# Side-chain swaps in a minibinder against a DUF2185 domain-containing protein

The target, a DUF2185 domain-containing protein from Gammaproteobacteria, had the sequence: MNKNVFDISEDTVVVTSTYIVKEKMPILYVMHEFDEVEGVIWQFHSGNNDYETDKILLVSLKNILNIDTTISDVSNLPVGFIARRKFIGDEWVFCQE

The starting design, an 88-residue helical minibinder, had the sequence: MRRRRRRREISQEYLDIARDVLPSIRDIVEEARRAPDPERAAREAYERIRALLRRDFPNPGDPDGRRRQVRNALLGYARFLLYRLARQ

In silico complex, binder last:
Amino acid sequence: MNKNVFDISEDTVVVTSTYIVKEKMPILYVMHEFDEVEGVIWQFHSGNNDYETDKILLVSLKNILNIDTTISDVSNLPVGFIARRKFIGDEWVFCQE
Amino acid sequence: MRRRRRRREISQEYLDIARDVLPSIRDIVEEARRAPDPERAAREAYERIRALLRRDFPNPGDPDGRRRQVRNALLGYARFLLYRLARQ
């Protein structure tokens, strides 16, 4: 069983897209943000640069963990950084935005 | 262990909760995109969206904190869009 190593609970709502959930594209672009009022925010994207509102889905972190068993490798991403990789199982490259 | 059978409904449930505010977020971002000073416009748009989300998504009457979690996710999404706008 893959353990949740992220800094939020499995039941926490995160941002993703229909590309990930419906079209089964790989998760290749991740953001880790902090809002001083609202707290920690995670987003999981395909990296195809389409972020229109009709493509956005709100899901639980648990749903993301079930979709991609390699996603835990990104859990070390510092707040204020994005992470990119070329394919599932590739090493993440961290960049400050 | 059988949560998979309802995965689609879980995602749709979150979208249904957010449905009222996503169009407003898009409208505010599009207005900011047309403004002459993108950095200032993005900051002002973010504060408008933050105020909208706090007003229209209050915490009371929110068992399990799900509306607050949706509001938090939408705020992060909005910040993400506005960062991309300001860096064009």

The target offered hydrophobic strand residues, including Val13, Met31 and Leu58, a patch formed by Tyr51, Thr53 and Ile56, and the acidic side chains of Glu33, Asp35 and Glu38. The binder lay across this site chiefly with its third helix, supported by the other two. All structures and binding changes described here were computed, and none was measured in the laboratory. The starting design served as the first lead.

## 1. R3D + R26M + V70I + R79I

The R3D + R26M + V70I + R79I variant was predicted to perform far worse than the current lead. The binder's Arg26 had formed a salt bridge with the target's Glu52, and Arg79 had paired with its Glu33 and Asp35. Val70 had rested on target Leu58, while Arg3 had no stable contact. Losing these charge pairs may have mattered, but the variant could not be placed reliably and no swap could be singled out.

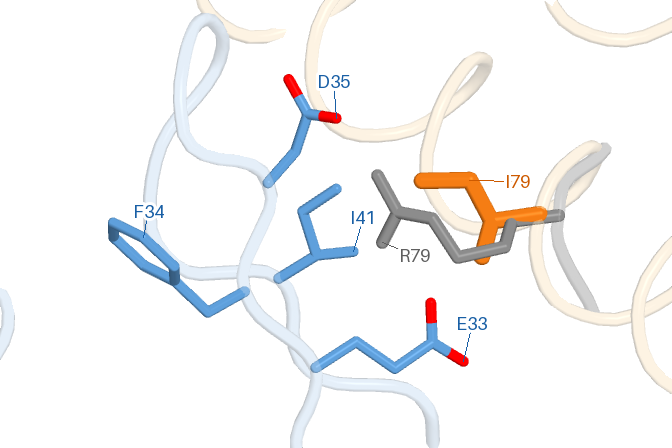
R79I beside target Glu33, Phe34, Asp35 and Ile41, with the old side chain in gray, the new one in orange and target residues in blue. Each close-up shows one of several predicted models, with close polar atoms joined by dashes; some don't hold up in repeat predictions, and the text doesn't count them.

## 2. S11L + L22D + R26S + R71H

S11L + L22D + R26S + R71H appeared strongly detrimental to predicted binding. The binder's loop residue Ser11 had only grazed the target, Leu22 had lain against target Thr53, and Arg26 and Arg71 had paired with target Glu52 and Glu38, respectively. No dependable complex emerged. Removing positive charge and adding an aspartate plausibly suited this acidic surface poorly.

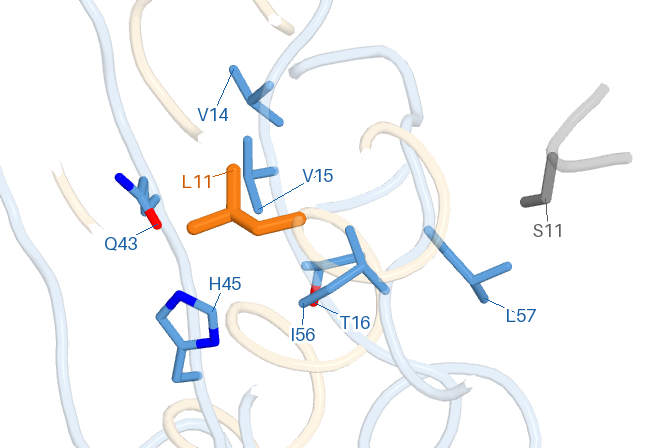
S11L, with the variant laid onto the earlier pose, near target residues including Val15, Gln43, His45 and Ile56.

## 3. R79H

R79H was evaluated for its effect on predicted binding, and the call was neutral. In the binder's third helix, histidine exchanged the salt bridges with target Glu33 and Asp35 for a hydrogen bond to Glu33, while binder Arg68 gained one to the backbone of target Val37. A polar partner for Glu33 apparently sufficed here, and the lead kept arginine.

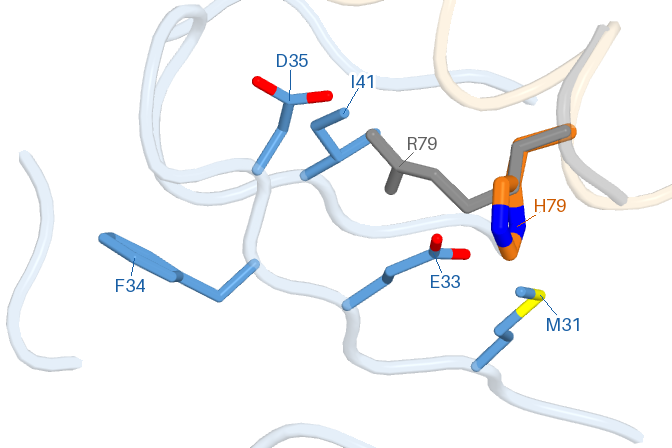
R79H with target Met31, Glu33, Phe34, Asp35 and Ile41.

## 4. R54Y

With R54Y, the modelled hold of the binder on the target tightened. In the second helix, arginine's salt bridge with target Glu38 gave way to a hydrogen bond from tyrosine. The stiffer side chain may have presented its hydroxyl more consistently to a carboxylate that had also been served by binder Arg71. This variant became the current lead.

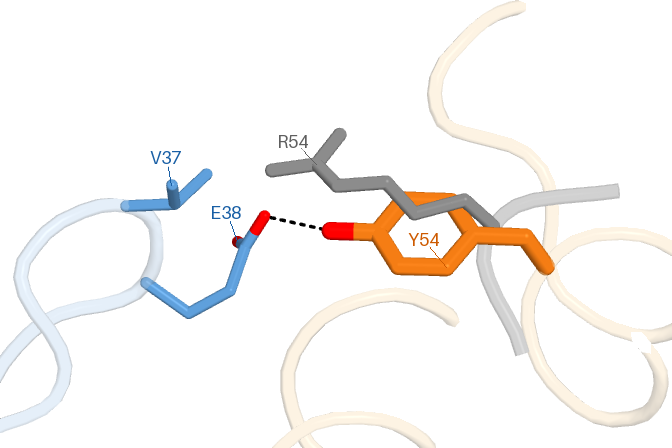
R54Y with target Val37 and Glu38.

## 5. F80N + L81F

The F80N + L81F variant was expected to perform far worse than the current lead. The binder's Phe80 had covered target Tyr29, Met31 and Tyr51, whereas asparagine kept Met31 and hydrogen-bonded to Glu33. Phe81 met target Tyr51 more fully than leucine had, but binder Leu22 lost target Thr53. Reduced hydrophobic cover at position 80 was a plausible cause, though crowding by Phe81 could not be excluded.

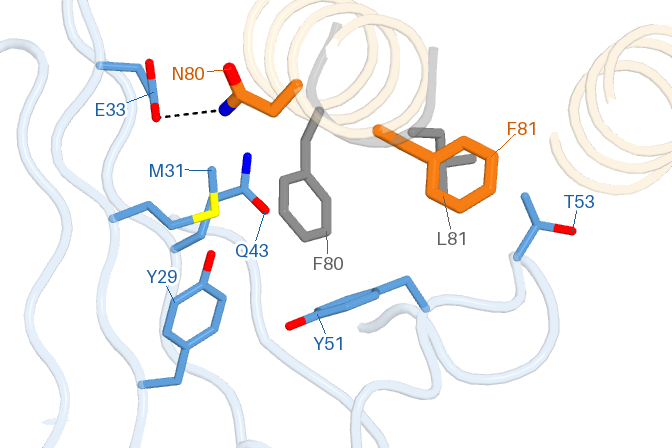
F80N + L81F with target residues including Tyr29, Met31, Glu33 and Tyr51.

## 6. E9L

E9L appeared inconsequential for predicted binding. Glu9, in the binder's N-terminal loop, had only brushed target Asn63, and leucine found no lasting partner. A new salt bridge between binder Arg33 and target Glu52 brought no evident benefit, and the lead was retained.

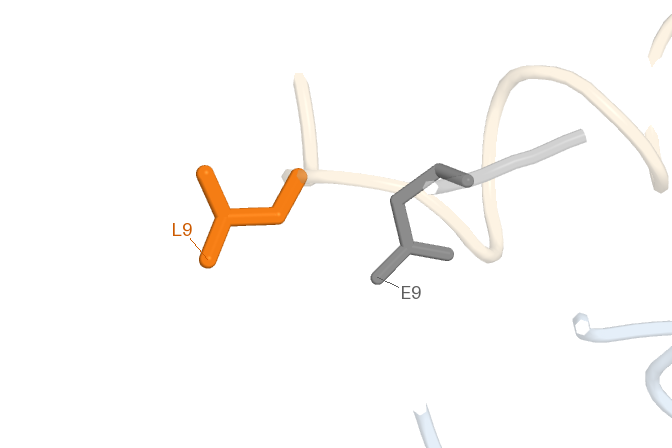
E9L, with the old binder laid onto the new pose and no target residue close enough to be drawn.

## 7. E9Q

The computed effect of E9Q on binding was judged neutral. Glutamine, which kept the shape of glutamate without its charge, also made no persistent contact. With acidic, hydrophobic and neutral polar residues faring alike, binder position 9 seemed to lie outside the working interface. Glutamate stayed.

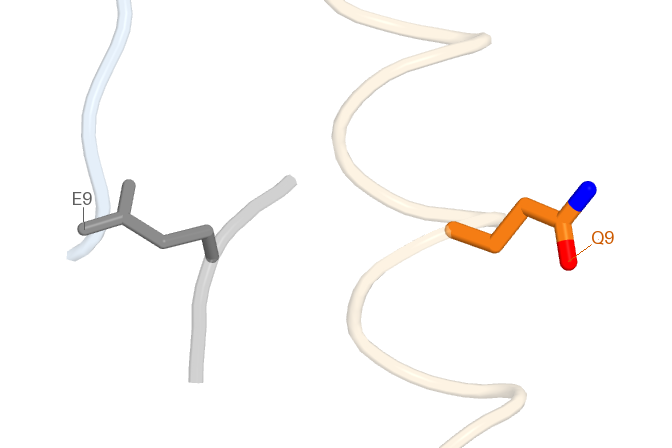
E9Q, with the old binder laid onto the new pose and no target residue near enough to appear.

## 8. L22V + R26H + Y54F + Y77F

With L22V + R26H + Y54F + Y77F, the binder's predicted hold loosened greatly. Its Leu22 and Arg26 had both leaned on target Thr53. Phenylalanine removed the hydroxyls through which binder Tyr54 had bonded to target Glu38, and Tyr77 to the backbone of target Tyr51 and Thr53. Several supports thus changed together, and without a credible pose their contributions could not be separated.

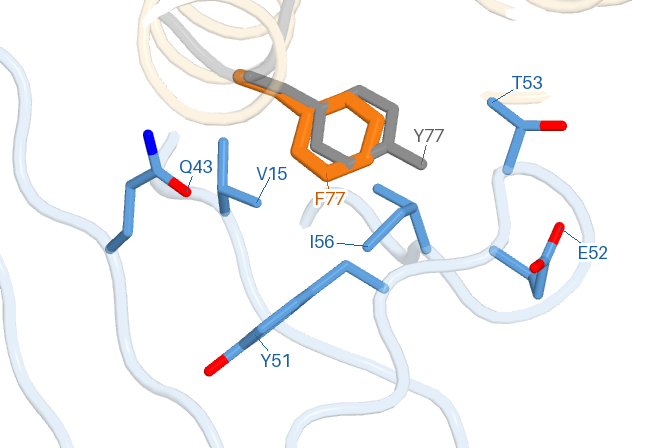
Y77F with target residues including Tyr51, Glu52, Thr53 and Ile56.

## 9. Y77N

The Y77N variant was predicted to perform far worse than the current lead. From the third helix, the binder's Tyr77 had nestled among target Tyr51, Thr53 and Ile56 while donating and accepting at the nearby backbone. The asparagine variant had no reliable placement. Although asparagine can form hydrogen bonds, it was probably too short and polar to replace the ring in this patch.

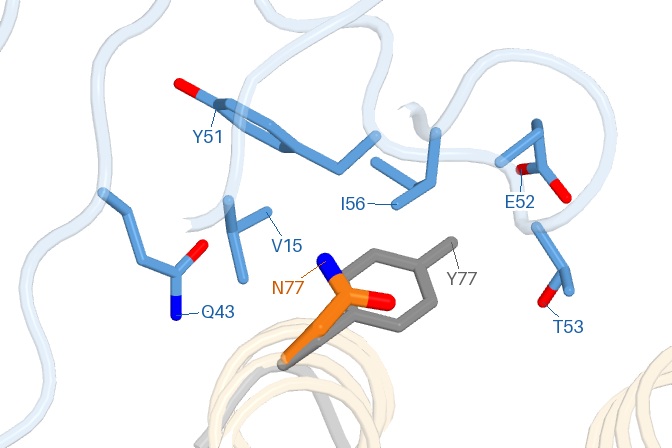
Y77N with target residues including Val15, Tyr51, Thr53 and Ile56.

## 10. Y54Q + A73E

Y54Q + A73E appeared highly detrimental to modelled binding. The binder's Gln54 lost the hydrogen bond to target Glu38, although Tyr46 acquired one. Ala73 had made only light contact with target Val13, Val15 and Leu58; glutamate pressed against Val13, Val14, Val15 and Ile41 and bonded to the Val15 backbone. These added contacts probably came at the price of burying a charge among hydrophobic residues, though losing Tyr54 may also have contributed.

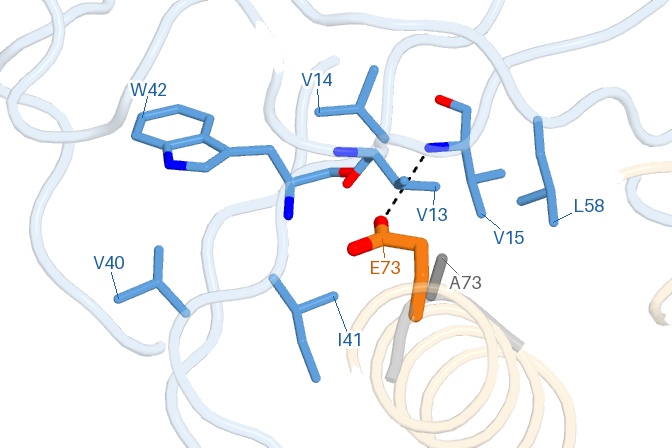
A73E with target residues including Val13, Val14, Val15, Ile41 and Leu58.

## 11. G76S

G76S was evaluated for its effect on predicted binding, and the call was favorable. The binder's Gly76 had reached target Gln43 through its backbone alone. Serine preserved that bond, added hydrogen bonds to target Glu33 and Gln43, and touched Ile41, while binder Phe80 gained contact with Gln43. A small hydroxyl side chain seemed to fill the gap and satisfy its polar neighbors. The variant became the current lead.

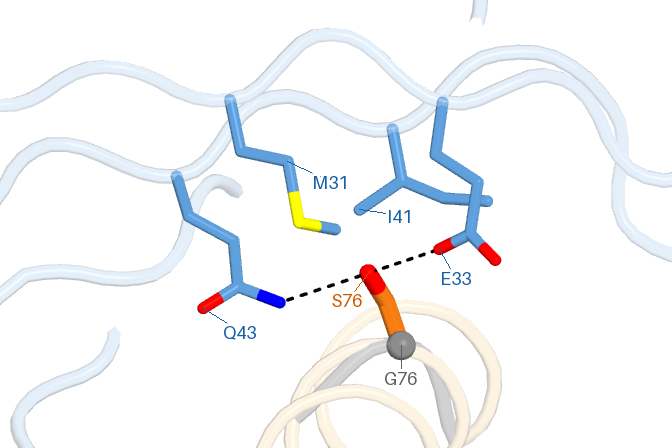
G76S with target Met31, Glu33, Ile41 and Gln43.

## 12. L75R

With L75R, the computed hold on the target was essentially unchanged. The binder's Leu75 had lain along target Glu38, whereas arginine paired with Glu33 and Asp35. Around target Glu38, binder Arg68 and Arg71 gained salt bridges as Arg50 and Arg79 lost theirs. The extra charge seemed mainly to redistribute pairings in an already arginine-rich region, and leucine was kept.

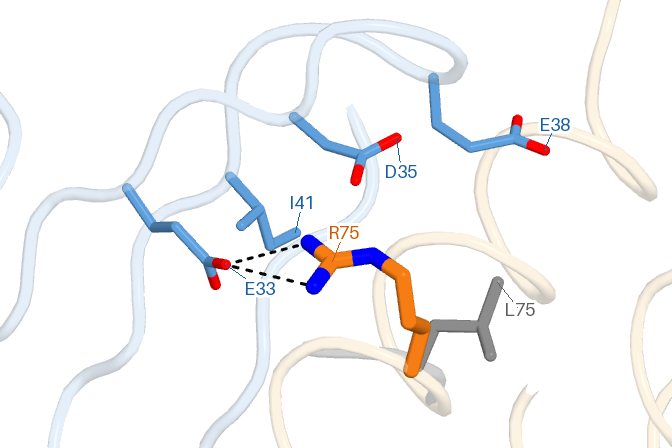
L75R with target Glu33, Asp35, Glu38 and Ile41.

## 13. R7N + Y77F + F80L + Y83R

The R7N + Y77F + F80L + Y83R variant was predicted to outperform the current lead. The binder's Phe77 lacked tyrosine's hydrogen bonds but still sat against target Tyr51, Thr53 and Ile56, and Leu80 retained target Met31 and Tyr51. Arg83 formed a salt bridge with target Glu33, where tyrosine had only skimmed Glu97. Position 7 remained out of contact, and binder Ile10 took over from Tyr14 at target Val13 and Val59.

The new charge pair may have helped, but no swap was isolated. The result did show that the hydroxyl at position 77 was dispensable in this setting. All four swaps entered the current lead.

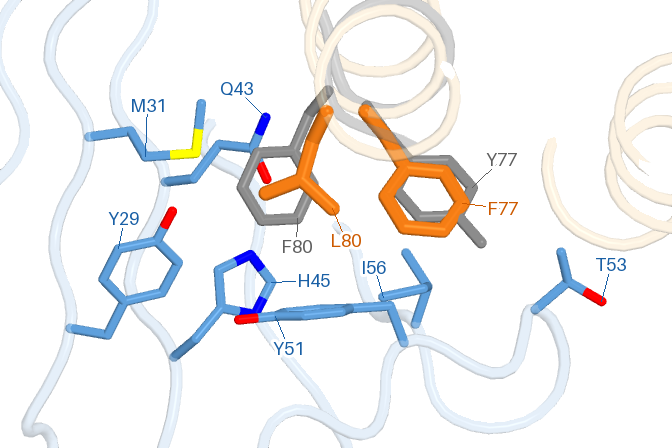
Y77F + F80L with target residues including Met31, Tyr51, Thr53 and Ile56.

## 14. A73V + L74D

A73V + L74D appeared severely detrimental to predicted binding. The binder's Ala73 and Leu74 had both rested against target Leu58, and the variant could not be positioned with confidence. Aspartate would have brought a charge to a hydrophobic contact, while branched valine may have crowded the site or weakened the helix. Either could have been responsible.

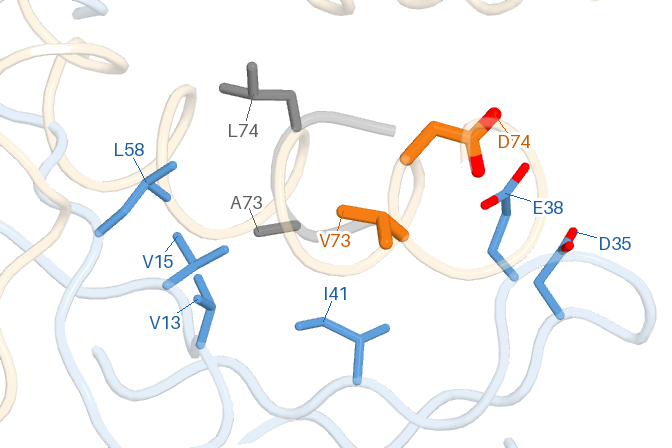
A73V + L74D, with the variant laid onto the earlier pose, near target residues including Val13, Val15 and Leu58.

## 15. P23G + Q69E

The computed effect of P23G + Q69E on binding was judged favorable. Binder position 23, in the first helix, had no stable target contact before or after. Glu69 behaved as glutamine had, touching target Thr12 and Val13 and bonding to the Val13 backbone. Binder Arg79 regained a salt bridge with target Asp35, but the contacts of the swapped residues did not explain the improvement. Both swaps were carried forward.

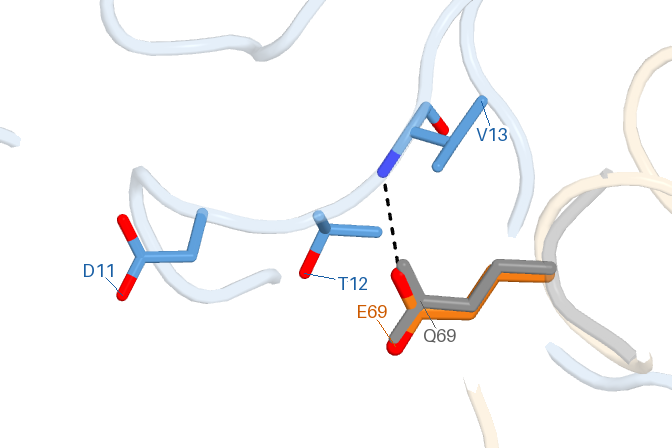
Q69E with target Asp11, Thr12 and Val13.

## 16. R8T + L75F + F77H + R83N

With R8T + L75F + F77H + R83N, the predicted hold loosened sharply. The binder's Thr8 and Phe75 kept their predecessors' contacts with target Asp11 and Glu38, respectively. His77 hydrogen-bonded to target Thr53 but lost Tyr51, Asn83 gave up the salt bridges with target Glu33 and Glu97, and binder Asn72 lost target Ile41. The changes at positions 77 and 83 were the likeliest causes, although neither was tested alone.

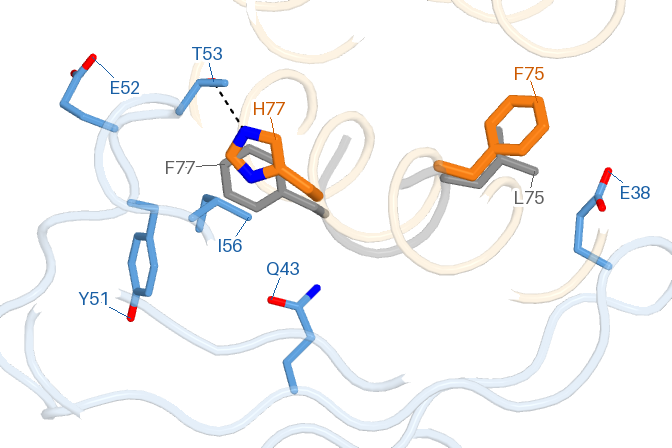
F77H + L75F with target residues including Glu38, Tyr51, Thr53 and Ile56.

## 17. Y54R

The Y54R variant was expected to perform worse than the current lead. The restored arginine made no lasting contact where tyrosine had bonded to target Glu38. Binder Arg71 settled against that glutamate, but Leu75 lost it and Leu22 lost target Thr53. This reversal agreed with trial 4 and supported the inference that tyrosine engaged Glu38 more dependably.

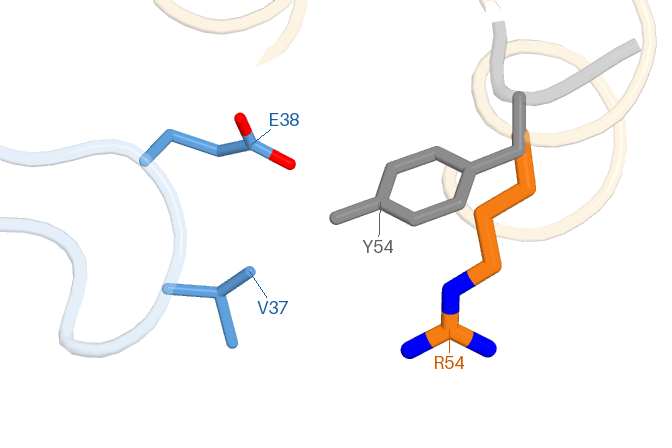
Y54R with target Val37 and Glu38.

## The final design and the preferences of the target

The best design, from trial 15, carried R7N + P23G + R54Y + Q69E + G76S + Y77F + F80L + Y83R. It was predicted to bind far better than the starting design, with a confidently modelled interface.

Its sequence was: MRRRRRNREISQEYLDIARDVLGSIRDIVEEARRAPDPERAAREAYERIRALLYRDFPNPGDPDGRRREVRNALLSFARLLLRRLARQ

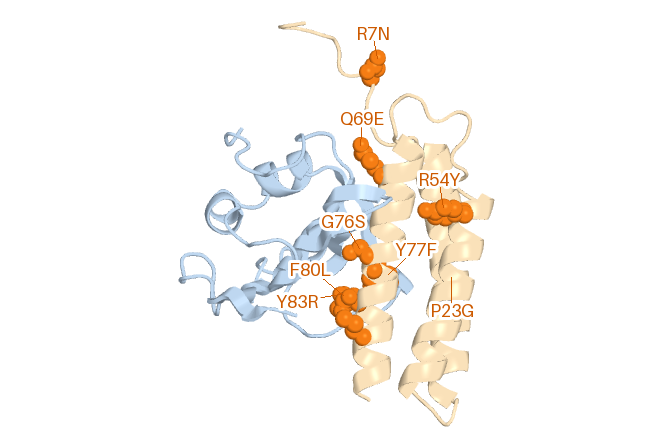
The final complex, with the target in pale blue, the binder in pale orange and side chains that differ from the start as orange spheres.

The predictions favored an interface carried by the binder's third helix. Position 77 called for a hydrophobic aromatic ring against target Tyr51, Thr53 and Ile56, with the hydroxyl optional, and a small serine at 76 suited target Glu33 and Gln43. Less certainly, since the swaps came in groups, the predictions favored a hydrophobic residue at 80 over target Met31, and alanine at 73 with leucine at 74 beside target Leu58. Binder Glu69 and Asn72 bonded to the target's backbone, though their necessity was not established.

Along the acidic edge, the predictions favored tyrosine over arginine at binder position 54, facing target Glu38. The best design also paired its Arg71, Arg79 and Arg83 with the target's carboxylates, although histidine served equally at 79 and a further arginine at 75 added nothing. The changes to avoid were a short polar residue at 77 and, more tentatively, a polar residue at 80, acidic residues at 22, 73 or 74, and the removal of several charge pairs at once.